Shaping a nanobody against a PqqD family protein

A helix that exposes a tryptophan among polar side chains poses a double problem: a binder must cover its greasy surface while satisfying the hydrogen-bonding groups beside it. The target here, a PqqD family protein from Paenibacillus, offers such a helix, flanked by loops and strands. All structures and binding effects below are computed, and none has been tested by experiment.

Target sequence: MKIARSEETATTSLSEECIVLDINNGEYFGLEGALMELWLELETGTREFDQILSKWKSEFDQSEAELTDILQNAIQELWAKNLVKVDAS

Starting nanobody: EVQLVESGGGLVQPGRSLTLSCAASGFTDGINAMGWYRQAPGKQRELVAAIYGEDAYYADSVKGRFTISRDNAKNSIYLQMNSLRPEDTALYYCAAFVASELVLYWGQGTQVTVSS

Predicted structure:
């Protein structure tokens, strides 16, 4: 699965969160924890699920199964908020 | 195979209401994230409303007029569309994000036409 930021967003980083503006809706989202980590991974462009998971396995102490569940749930939430686009091909 | 089937589209006058339904089948687990998208002729597909868990999200253009709801027992979502406007004219798609499969499923779409 490929994940990318929606095109019409603006990001302000704070110490423990990102504030994301959906420009078209004029809506702000505060992203913390796994949501913030996923959002930052997408800063440089489209990412594959496995690329993100591999990086998180090297950076965090949690098991692969726990990190997989965390990443899947983070993608679902950002997708529902219209902050990311996914390609399941 | 997962299938999403939309219904409830039609031709209505401005200011009237419609309810769209989307029934999901072929899932082994419940679906936590579902939504409605729309595409007008010559435009890109855009989000209308989505549900994640118990939380609902709306496009600004439909806030206060449209309501998304879910019936988990039937794996179905609904879109109550009130105060319809000609600019709401579009093909409306149901979408479901199945995280465990990493797959975004789409329905075939149901046409909504609001004629002034």
């Amino acid at each position: 699965m490929k994940i990318a930021r929606s095109e019409e967003t603006a990001t302000t980083s704070l110490s423990e969160e990102c504030i994301v503006l959906d420009i078209n809706n004029g809506e702000y989202f505060g992203l913390e924890g796994a949501l913030m980590e996923l959002w930052l991974e997408l800063e440089t462009g489209t990412r594959e699920f496995d690329q993100i998971l591999s990086k998180w396995k090297s950076e965090f102490d949690q098991s692969e199964a726990e990190l997989t569940d965390i990443l899947q749930n983070a993608i679902q939430e950002l997708w529902a908020k219209n902050l990311v686009k996914v390609d399941a091909s | 195979e997962v299938q999403l089937v939309e219904s409830g589209g039609g031709l209505v006058q401005p200011g009237r209401s419609l309810t769209l339904s989307c029934a999901a089948s072929g899932f082994t687990d419940g679906i936590n994230a579902m939504g409605w998208y729309r595409q007008a002729p010559g435009k890109q597909r855009e989000l209308v409303a989505a549900i994640y868990g118990e939380d609902a999200y709306y496009a600004d253009s439909v806030k206060g007029r449209f309501t998304i709801s879910r019936d988990n027992a039937k794996n179905s979502i609904y879109l109550q569309m009130n105060s319809l406007r000609p600019e709401d004219t579009a093909l409306y798609y149901c979408a479901a994000f199945v995280a465990s499969e990493l797959v975004l499923y789409w329905g075939q779409g149901t046409q909504v036409t609001v004629s002034s």

Numbering runs sequentially along each chain, without an antibody scheme. Every swap is made in the nanobody and judged against the working design, the best so far. At the start, the nanobody's Ala33, Tyr37, Ala95, Phe97 and Leu104 surround target Trp79, while CDR2 lies along the same helix.

What does A99M do in CDR3? Predicted affinity falls sharply. Alanine rests against target Gln72 and Gln76, with its backbone hydrogen-bonded to Gln72. The methionine design cannot be placed reliably on the target, so no contacts explain the loss.

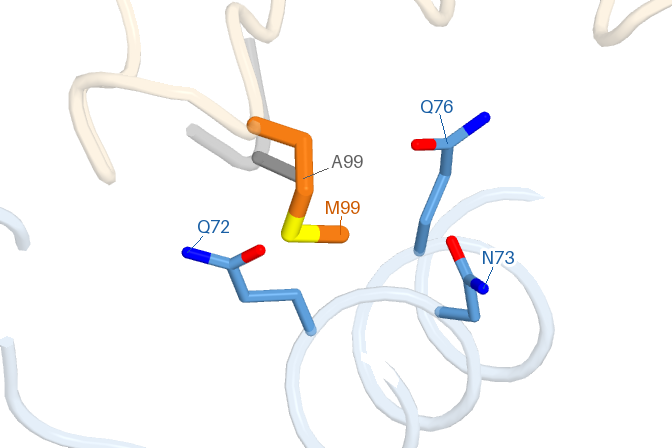
A99M beside target Gln72, Asn73 and Gln76, with the old side chain gray, the new one orange and target residues blue. Throughout, dashed lines are the polar contacts of just the one model drawn; some don't hold up in repeat predictions, and the text doesn't count them.

How does a branched side chain fare there, with A99L? This design is predicted to bind far worse, and its position is also uncertain. In the starting loop, alanine's place against the helix appears to accommodate extra bulk poorly.

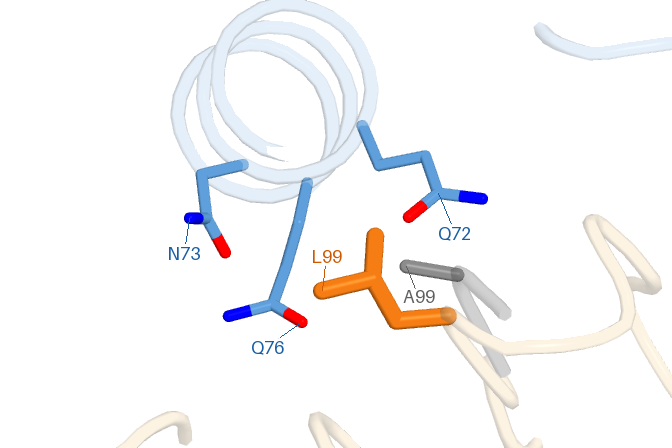
A99L beside target Gln72, Asn73 and Gln76.

What comes of making CDR3 more polar with L102Q? Predicted affinity is about level, and leucine stays. Leucine touches target Met1, Phe49 and Gln72. Glutamine keeps Met1 and Phe49, but its amide gains no hydrogen bond to the target.

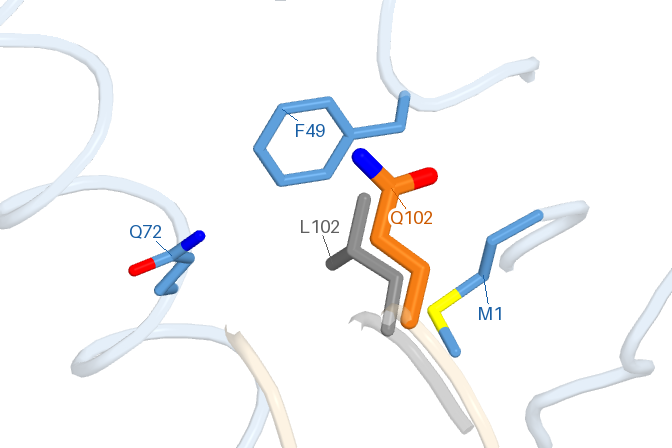
L102Q with target Met1, Phe49 and Gln72.

How does CDR1 respond to A33Q? The swap is predicted to be very damaging. Alanine sits against target Gln76 and Trp79, whereas glutamine yields no dependable complex. A longer side chain may simply lack room.

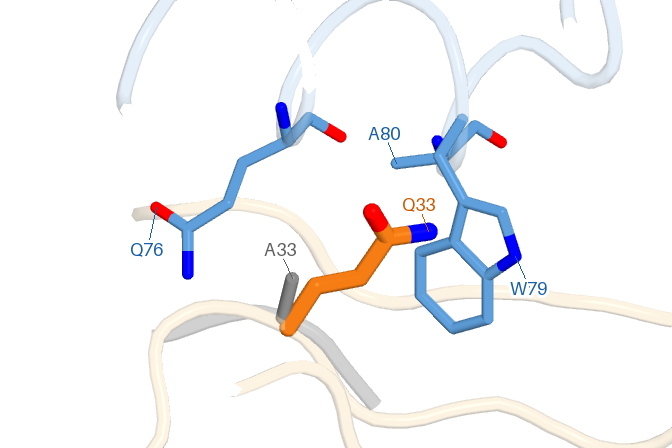
A33Q, laid onto the earlier design's pose, near target Gln76, Trp79 and Ala80.

What about A50V in CDR2? Predicted binding is much weaker. Ala50 meets target Ala80, and with valine the binding arrangement becomes uncertain. Facing alanines allow a close approach, which valine's branching probably obstructs.

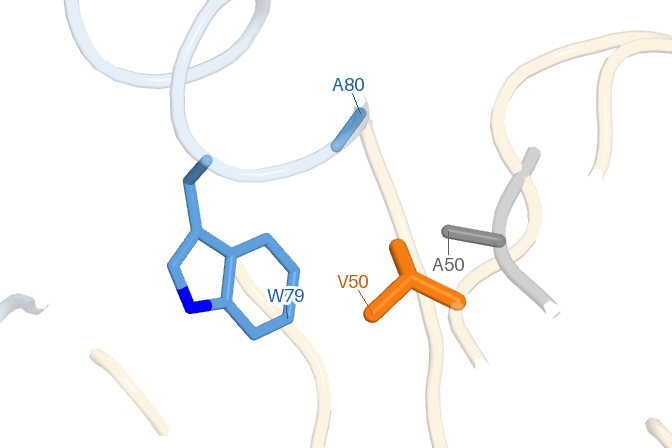
A50V near target Trp79 and Ala80.

What happens when F97L removes a ring from CDR3? Predicted affinity rises greatly, and this becomes the working design. Leucine retains phenylalanine's contacts with target Ile75, Gln76 and Trp79 and the backbone hydrogen bond to Gln76, but gives up Met1 and Val86. Nanobody Tyr52 also leaves target Ala80. These losses do not explain the gain, though a smaller hydrophobic group may settle more comfortably against the helix.

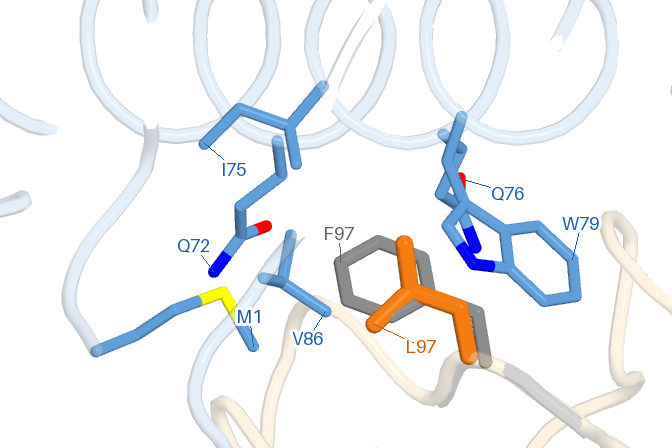
F97L among target Met1, Ile75, Gln76, Trp79 and Val86.

How does a ring fare later in CDR3, with L104W? It is predicted to diminish binding severely. Leucine lies against target Trp79 and Val86, while the tryptophan design has no trustworthy placement. The indole is plausibly too large for this hydrophobic spot.

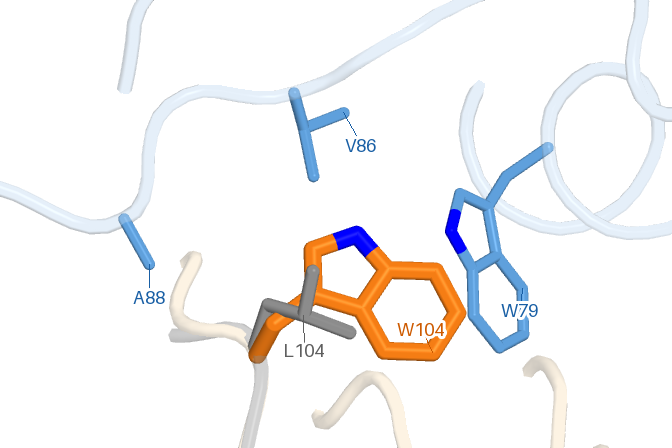
L104W, laid onto the earlier design's pose, near target Trp79, Val86 and Ala88.

What does Y57N do in CDR2? It is predicted to be tolerated, without a gain, so tyrosine stays. Tyrosine covers target Phe29, Ala80 and Lys81 and hydrogen-bonds to Lys81. Asparagine touches only Lys81, bonding to its backbone. Elsewhere, nanobody Leu97 reaches target Val86, and nanobody Asp55 approaches the like charge of target Glu77. Gains and losses may cancel.

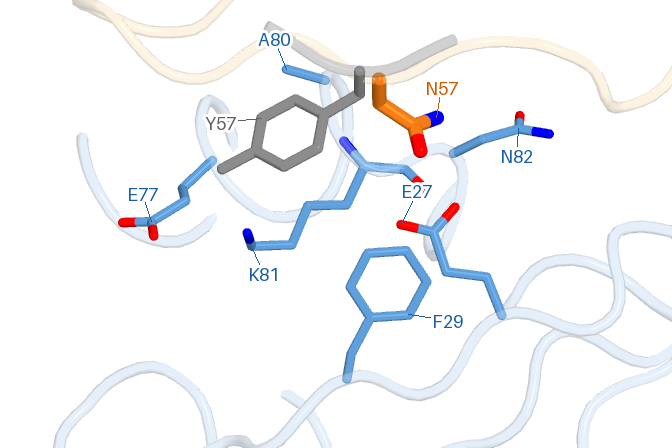
Y57N with target Phe29, Glu77, Ala80 and Lys81.

What does L102Q do now that Leu97 is present? It is predicted to boost binding and joins the working design. Like leucine, glutamine touches target Met1 and Phe49, but this time it also hydrogen-bonds to the Met1 backbone. Nanobody Leu97 gains target Val86 and loses its backbone bond to Gln76, while the backbone bond from nanobody Ala99 moves from Gln72 to Gln76. The earlier swap may let the loop sit where the amide is useful.

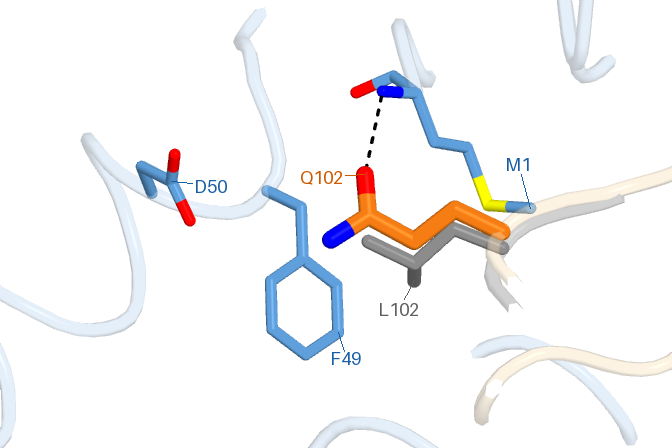
L102Q with target Met1, Phe49 and Asp50.

What follows from enlarging the next residue with V103W? Predicted affinity falls steeply. Valine only grazes target Met1 and Ala88. Tryptophan leans on Ala88 and Ser89 at the target's end, but nanobody Ala99 loses its bond to target Gln76. The added contact may come at the cost of shifting the loop.

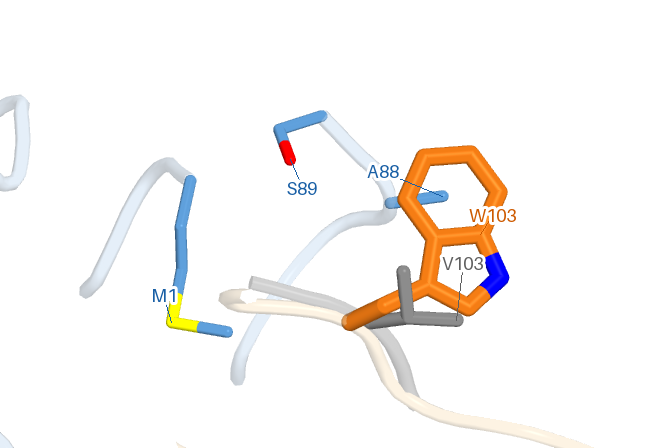
V103W near target Met1, Ala88 and Ser89.

How does CDR3 take a positive charge, through V98K? The design is predicted to bind much worse. Valine brushes target Gln76, and lysine finds no lasting partner. Gln76 now bonds to the backbone of nanobody Asn32 instead of Ala99, suggesting that valine helps set the loop's shape.

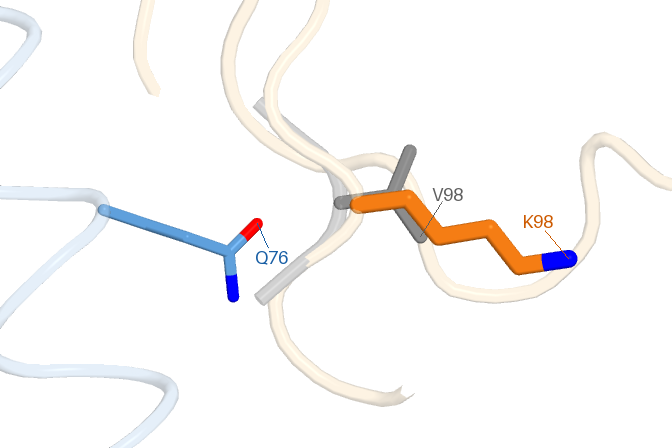
V98K near target Gln76.

What does A99M do alongside Leu97 and Gln102? Predicted binding is essentially unchanged, and alanine is kept. Methionine preserves the contacts with target Gln72 and Gln76 and the backbone bond to Gln76, and adds Met1, Phe49 and Ile75. The revised loop apparently accommodates it, although the wider contact brings no predicted benefit.

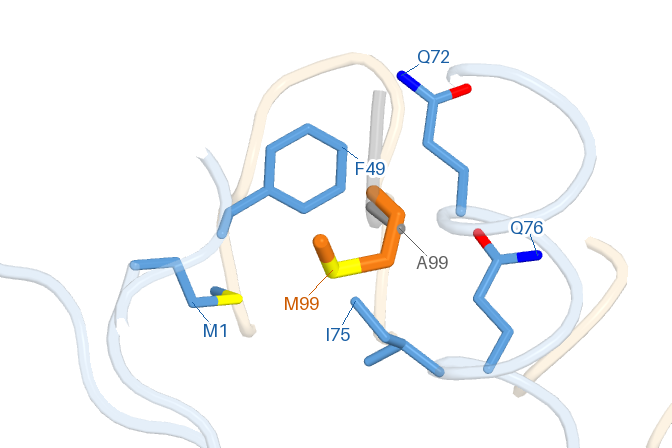
A99M among target Met1, Phe49, Gln72, Ile75 and Gln76.

What if Q102S shortens the polar side chain in CDR3? Predicted binding is far weaker. Serine still touches target Met1 but loses Phe49 and the bond to the Met1 backbone, probably for lack of reach. Farther away, nanobody Ala95 leaves target Trp79, and nanobody Tyr57 trades target Ala80 for Asn82 and loses its bond to Lys81.

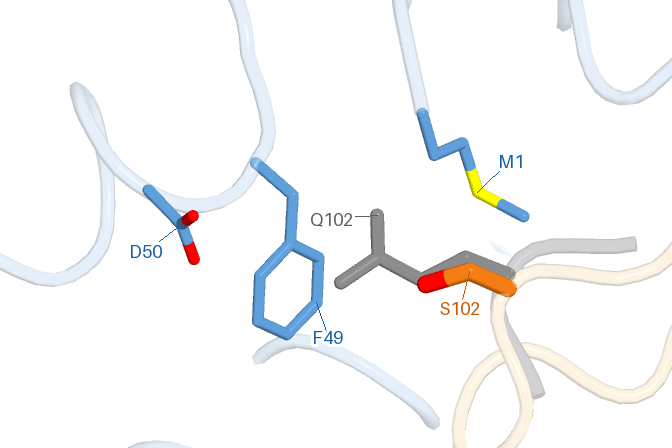
Q102S with target Met1, Phe49 and Asp50.

And if Q102W puts an aromatic group there? That is predicted to be highly damaging. Tryptophan touches target Met1, Phe49 and Gln72 but lacks the bond to Met1. The backbone bonds of nanobody Leu97 and Ala99 revert to their earlier pattern, and nanobody Leu104 leaves target Val86. Bulk seems a poor substitute for a well-placed amide.

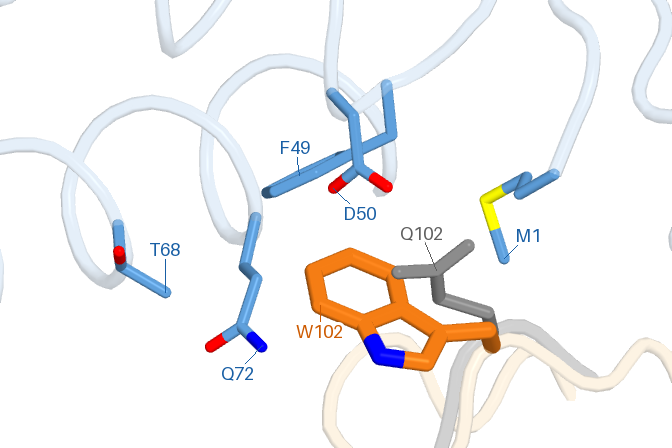
Q102W with target Met1, Phe49 and Gln72.

What is the effect of Y52S in CDR2? Predicted affinity falls a long way. Tyrosine spans target Gln76 and Glu77, whereas serine scarcely reaches Ala80. Nanobody Tyr57 and Leu104 also lose target Phe29 and Val86, respectively, so the ring may steady the wider interface.

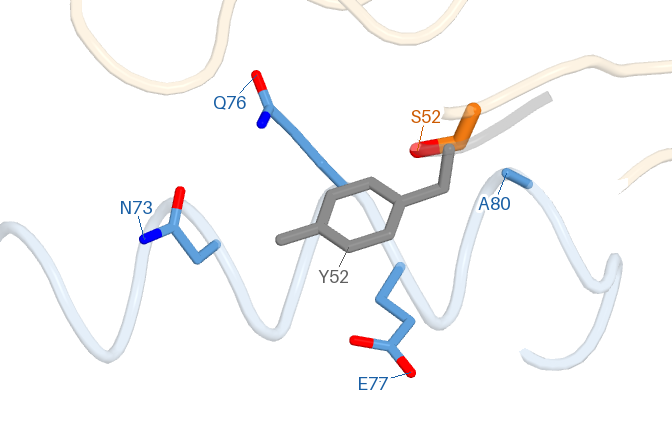
Y52S near target Gln76, Glu77 and Ala80.

How does S100R in CDR3 fare? It is predicted to diminish binding. Serine and arginine both merely skim target Gln72, but with arginine, nanobody Ala99 loses its bond to target Gln76. The long, charged side chain may disturb the loop without gaining a partner.

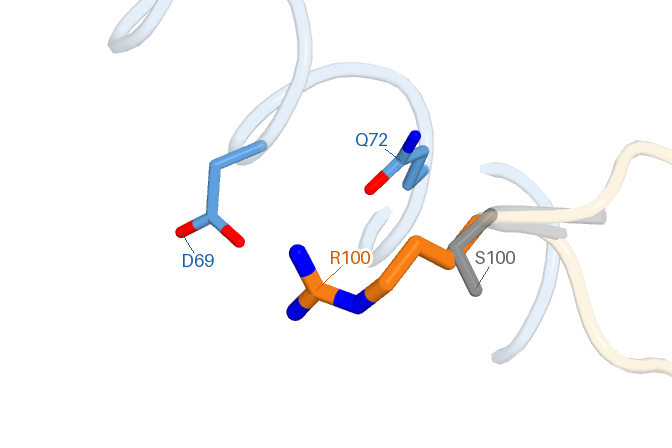
S100R near target Asp69 and Gln72.

The best design overall carries F97L and L102Q. It is predicted to bind far better than the start, and its interface is modeled with confidence.

Final sequence: EVQLVESGGGLVQPGRSLTLSCAASGFTDGINAMGWYRQAPGKQRELVAAIYGEDAYYADSVKGRFTISRDNAKNSIYLQMNSLRPEDTALYYCAALVASEQVLYWGQGTQVTVSS

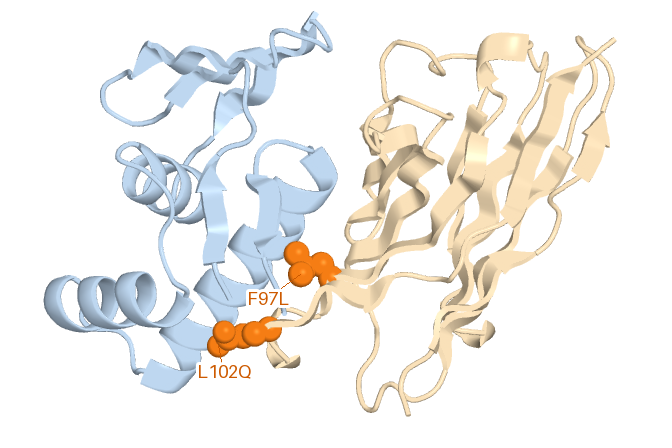
The final complex, with the target pale blue, the nanobody pale orange and the side chains from F97L and L102Q as orange spheres.

The predictions favor a binder that surrounds target Trp79 with compact hydrophobic side chains, namely Leu97, Leu104, Ala33 and Ala95, together with a hydrogen bond from Tyr37. Along the helix, they favor a small residue at binder position 50 and tyrosine at 52, while 57 accepts tyrosine or asparagine, each bonding to target Lys81. The framework adds contacts with target Asn25 and Asn82 and a salt bridge from Lys63 to target Glu27, though no swap probes these.

In CDR3, the predictions favor Gln102 paired with Leu97, so that glutamine reaches the target's Met1 backbone and the Ala99 backbone bonds to target Gln76. They disfavor added bulk at binder positions 33, 50, 103 and 104, long positive side chains at 98 and 100, and serine or tryptophan at 102. Alanine suffices at 99, where tolerance for methionine depends on the rest of the loop.